# Side-chain requirements of a minibinder designed against ClpS

A protein surface that mixes nonpolar and charged side chains poses a double problem: a binder must shield the oily groups from water without stranding the charges beside them. The largely helical site considered here, on the bacterial ATP-dependent Clp protease adapter protein ClpS, is such a surface.

Target sequence: MPGTAPLPTRKKESETDQDARKAPLWKVIFHNDNKTTMNFVIYVLMQFFGHSLERATEIMLDVHKTGQGIAGVYPREVAELKQEQTVSAARGQKFPLVVTIEADE

The starting minibinder has 84 residues and cannot be placed reliably on ClpS.

Starting sequence: SPEYARAVREAFERLVEALAEVARPDEAEELRRRLYRAYRSLDIRDPRFGPRLKSAIIDLAFRFGVNLSDVAEPLADLAEALDQ

Structure prediction before any mutation:
């Protein structure tokens, strides 16, 4: 009688979690402030988020006009890395740029 | 619409003067010429007119070493006019 191959008994929760392969992406959101320069925001959007000058300009102006803008949407781990990278660069220039992430649902 | 075109042109002209004022004195007139050339090269009836004009302006500001924070208000005013 075959069937003694023990597929790991505790993979059941992992298999349920693996069905979450449709898990939501996460928005990376820049928030406006009075010290971070527009030039820095465009630089980050181009260099860290891969936007063209046209797209980076539009996002930067959204941040300025409405108070926030979506820099990009990624799997959670990538969004967290982009957030950390951006905040680290901002603090290195003494800019108080606030970057948040939230599920894109 | 003639009202849209007029509002956009007026906001653009104010931004050009603000940019020229903060540019290096020996480059201000060349910056003006390039800004007006970029403006004339775009078709206001094209749905991409606004994005392309904003991008061209910011590219020229970078090339001429302008800190965009020095012209934030007229830049935002132009963006608002383009969104009408």
């Amino acid at each position: 009688m075959p069937g003694t191959a023990p597929l790991p008994t505790r993979k059941k929760e992992s298999e349920t979690d693996q069905d979450a392969r449709k898990a939501p992406l996460w928005k990376v959101i820049f928030h406006n402030d009075n010290k971070t320069t527009m030039n820095f925001v465009i630089y980050v959007l181009m260099q860290f988020f891969g936007h063209s000058l046209e797209r980076a300009t539009e996002i930067m102006l959204d941040v300025h006009k409405t108070g926030q803008g979506i820099a990009g949407v990624y799997p959670r781990e990538v969004a967290e890395l982009k957030q950390e990278q951006t905040v680290s660069a901002a603090r290195g220039q003494k800019f108080p740029l606030v970057v948040t992430i939230e599920a894109d649902e | 619409s003639p009202e849209y075109a007029r509002a956009v042109r007026e906001a653009f002209e104010r931004l050009v003067e603000a940019l020229a004022e903060v540019a290096r004195p020996d480059e201000a007139e060349e910056l003006r010429r390039r800004l007006y050339r970029a403006y004339r090269s775009l078709d206001i009836r094209d749905p991409r007119f606004g994005p392309r004009l904003k991008s061209a302006i910011i590219d020229l500001a970078f090339r001429f070493g302008v800190n965009l924070s020095d012209v934030a208000e007229p830049l935002a005013d132009l963006a608002e006019a383009l969104d009408q």

All structures and outcomes are computed rather than measured, with each swap judged by how a structure-predicting model rates the interface. Each variant is built on the running best and compared with it. Target residues are marked as such, and all others belong to the binder.

## 1. K54H

K54H, in helix 3, is disfavored by the calculation. Histidine is shorter than lysine and mostly uncharged, but neither design has a trustworthy placement, so contacts cannot explain the result. The starting design remains the running best.

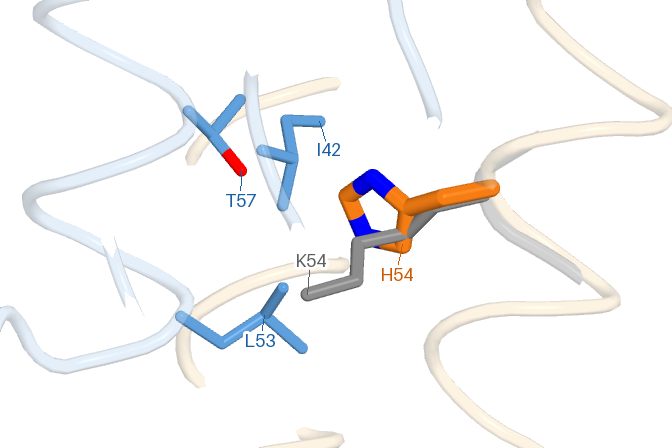
K54H with target I42, L53 and T57, the old binder overlaid on the new pose (old side chain gray, new orange, target residues blue). Each close-up shows one of several predicted models, with close polar atoms joined by dashes; the discussion ignores those that don't recur across predictions.

## 2. A76L

The calculation favors A76L, in helix 4, and this variant becomes the running best. The binder now has a defined placement, with L76 resting against target H64. Leucine probably reaches a surface that alanine's methyl group cannot.

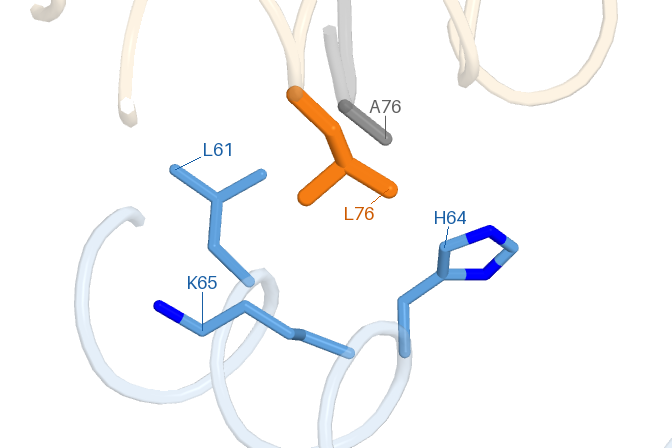
A76L with target L61, H64 and K65.

## 3. R52H

R52H, in helix 3, is disfavored. R52 only grazes target E54, yet with histidine the binder's placement becomes uncertain. Losing a positive charge near that glutamate may matter, since electrostatic attraction does not require close packing.

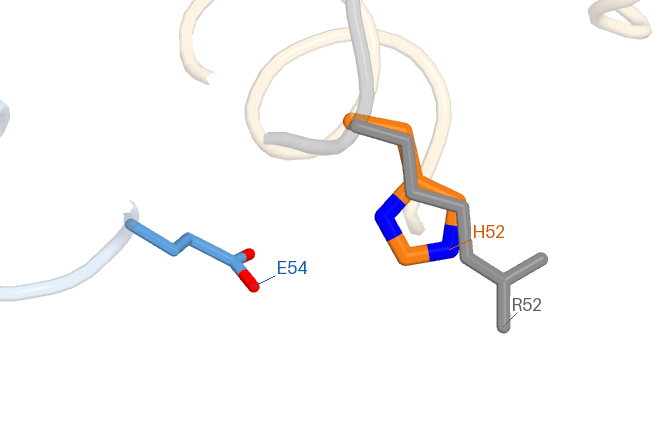
R52H beside target E54.

## 4. N67D + D83R

Together, N67D + D83R are disfavored by the calculation. Loop residue N67 lightly contacts target T37 and N39, while D83, in helix 4, has no consistent partner. The variant cannot be positioned reliably. Both swaps alter charge, and their effects cannot be separated.

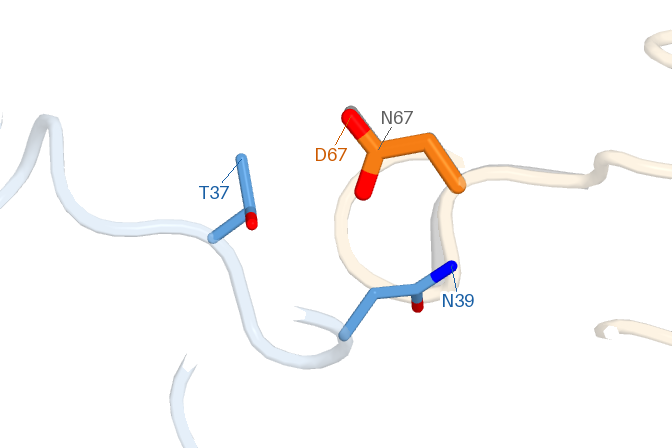
N67D with target T37 and N39.

## 5. L75V

The calculation strongly disfavors L75V, in helix 4. L75 makes only glancing contact with target M38, but valine leaves the complex ill defined. Its shorter reach may be responsible, as may its β-branching, which suits helices poorly.

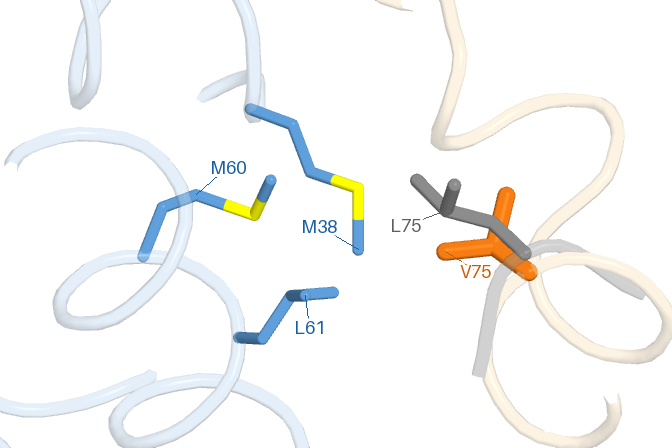
L75V overlaid on the earlier pose, with target M38, M60 and L61.

## 6. L76D

L76D is strongly disfavored. Leucine lies against target H64, whereas the aspartate variant has no dependable placement. A short, charged side chain is costly to remove from water and presumably cannot replace the nonpolar contact.

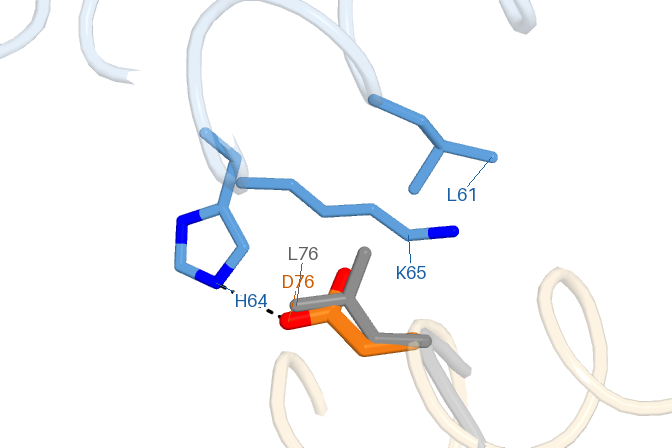
L76D with target L61, H64 and K65.

## 7. E80L

E80L, further along helix 4, is heavily disfavored by the calculation. E80 brushes target K65, and with leucine the docking becomes uncertain. An acidic group may complement that lysine, although so marginal a contact hardly explains the size of the loss.

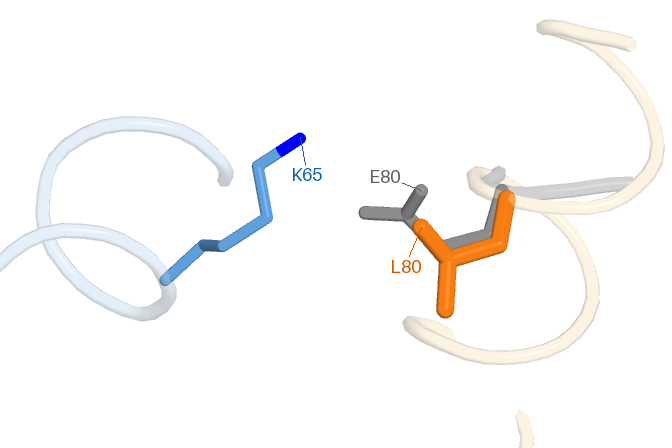
E80L overlaid on the earlier pose, with target K65.

## 8. S55A + D59R

The helix 3 pair S55A + D59R is strongly favored by the calculation and joins A76L in the running best. S55 only skims target L53 and E54, and D59 skims target L53. Their replacements sit firmly against the same partners, and I58 gains contact with target L53.

Removing a hydroxyl and a carboxylate plausibly suits this nonpolar patch, since arginine offers a hydrocarbon stem and holds its charge farther out. Neither swap can be credited alone.

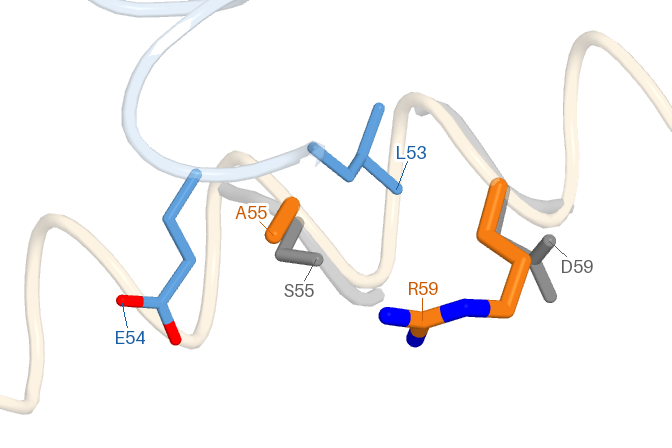
S55A + D59R with target L53 and E54.

## 9. L68F

L68F, at the start of helix 4, is strongly disfavored. L68 nestles against target M38 and N39, and its backbone hydrogen-bonds to the latter. With phenylalanine no reliable complex emerges, suggesting that the rigid ring does not fit this space.

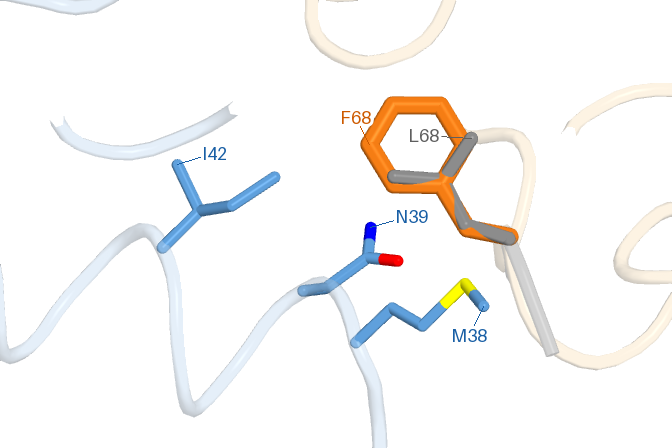
L68F with target M38, N39 and I42.

## 10. L76Y

The calculation disfavors L76Y by a wide margin. Tyrosine keeps the contact with target H64, adds a hydrogen bond to it, and reaches target M38 and L61. Elsewhere, however, I58 loses contact with target I42, and S69 loses its hydrogen bond to the backbone of target M38. The larger ring appears to shift the binder, gaining local contacts at the expense of the overall fit.

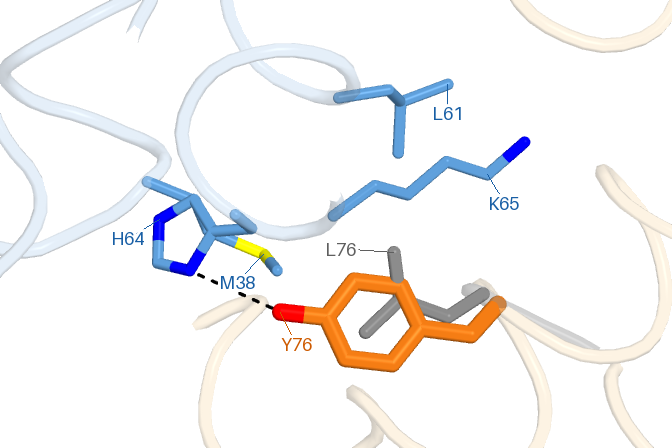
L76Y with target M38, L61, H64 and K65.

## 11. A79L

A79L, in helix 4, is strongly disfavored. Alanine already meets target L61, and leucine leaves the binder without a settled position. The two helices probably approach too closely here to admit the added bulk.

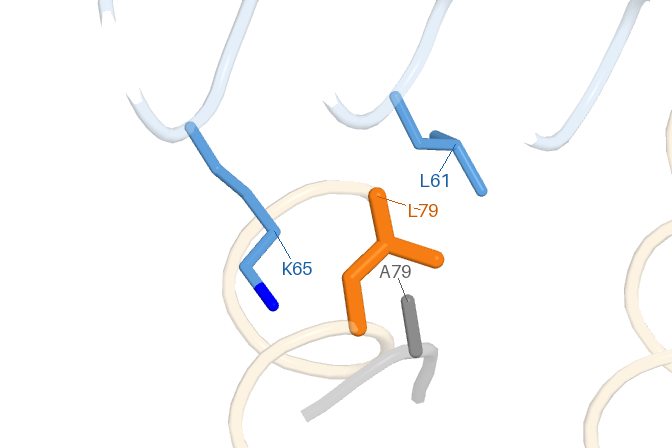
A79L with target L61 and K65.

## 12. R52H + S69V

R52H + S69V is heavily disfavored by the calculation. Beforehand, R52 grazes target E54 and S69, in helix 4, hydrogen-bonds to the backbone of target M38. Afterwards the placement is unreliable. Valine has no hydroxyl to make that bond, but R52H alone is disfavored in an earlier background, so both swaps may contribute.

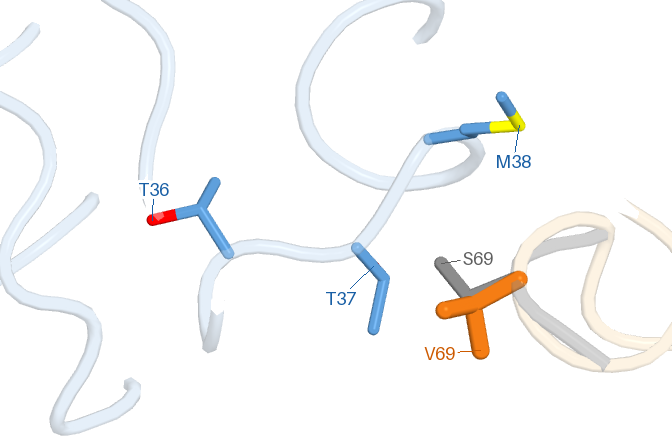
S69V overlaid on the earlier pose, with target T36, T37 and M38.

## 13. A55V

A55V is favored by the calculation and is carried into the running best. Valine retains alanine's contacts with target L53 and E54, while P51, a turn earlier in helix 3, now meets target E54. A little more nonpolar volume seems to improve the fit.

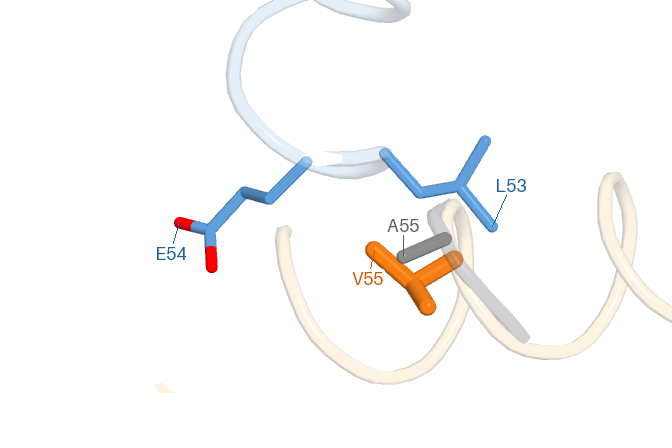
A55V with target L53 and E54.

## 14. V66Y

The loop swap V66Y is disfavored. Both residues make the same backbone hydrogen bond to target N39, and the ring gains no target contact. The contacts therefore leave the decline unexplained.

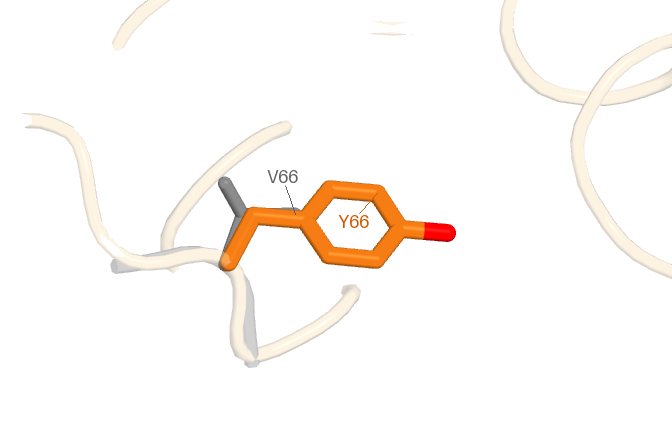
V66Y, with no target residue near enough to draw.

## 15. L68N

The calculation strongly disfavors L68N. Asparagine could in principle keep the backbone hydrogen bond to target N39, but it lacks the nonpolar surface that leucine sets against target M38 and N39, and the docking becomes uncertain. Taken with L68F, this suggests that both shape and hydrophobicity matter.

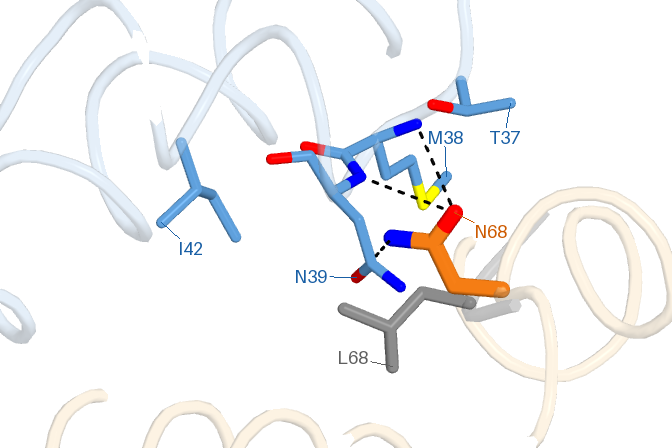
L68N with target T37, M38, N39 and I42.

## 16. V55F + L76T

V55F + L76T is strongly disfavored. In the running best, V55 contacts target L53 and E54, and L76 contacts target M38 and H64. The variant has no credible placement. Phenylalanine may crowd one patch or threonine underfill the other, but neither effect is isolated.

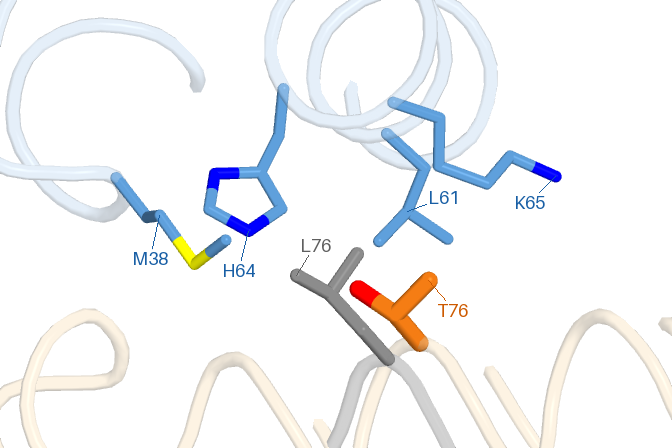
L76T with target M38, L61, H64 and K65.

## 17. L75E

L75E is disfavored by a large margin. L75 now lies against target M38, and glutamate leaves the complex poorly defined. A carboxylate is probably a poor neighbor for methionine, and together with L75V this points to a need for nonpolar reach.

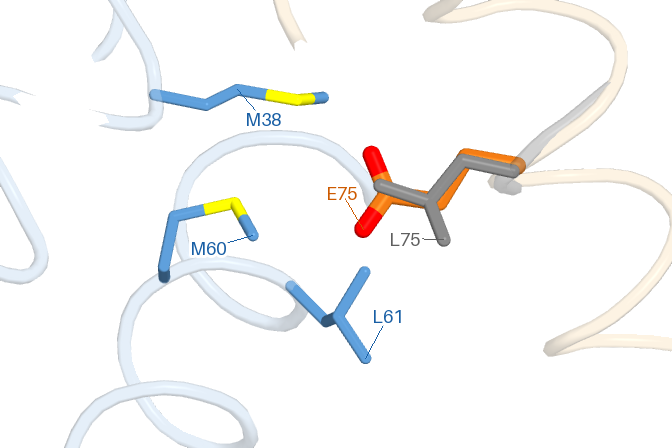
L75E overlaid on the earlier pose, with target M38, M60 and L61.

## 18. N67L

The calculation disfavors N67L, in the loop. Light contacts with target T37 and N39 give way to firmer contact with target T37 alone. Asparagine may better suit the loop's conformation or these polar neighbors, though the contacts do not settle the matter.

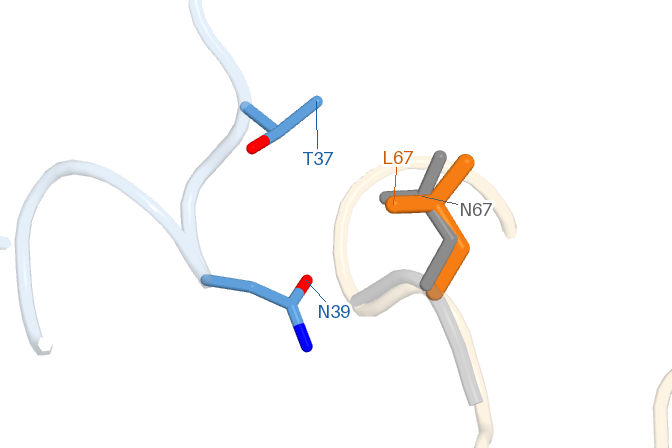
N67L with target T37 and N39.

## What the predictions favor

The best design overall is variant 13, which carries S55V + D59R + A76L and is strongly favored over the start, with a confidently predicted interface.

Final sequence: SPEYARAVREAFERLVEALAEVARPDEAEELRRRLYRAYRSLDIRDPRFGPRLKVAIIRLAFRFGVNLSDVAEPLLDLAEALDQ

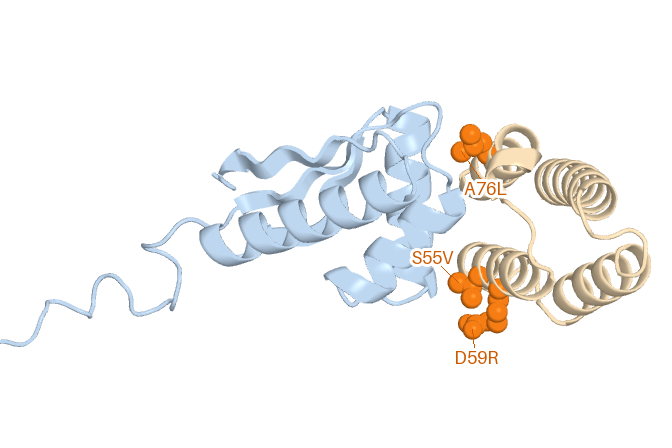
The final complex, with ClpS pale blue, the binder pale orange and side chains that differ from the start as orange spheres.

Two binder helices carry the modelled interface. In helix 3, V55 and R59 cover target L53, P51 and V55 meet target E54, I58 meets target T57, and F62 lies against target N39 and I42. In helix 4, L68, A72, L75 and L76 gather around target M38, with L76 also reaching target H64 and A79 meeting target L61.

Polar contacts complete the fit. The backbones of V66 and L68 hydrogen-bond to target N39, and S69 bonds to the backbone of target M38. R48, K54 and D83 form salt bridges with target E54, E58 and K65, respectively.

The predictions favor nonpolar side chains of closely matched size: leucine at 68, 75 and 76, valine at 55 and alanine at 79. Arginine at 59 is supported only as part of a pair. They also favor keeping R52, K54, E80, the loop residues V66 and N67, and probably S69. They argue against aromatic rings at 66, 68 or 76, added bulk at 79, and shorter or polar replacements for the three leucines. Extra contacts at one position are no guarantee of stronger predicted binding.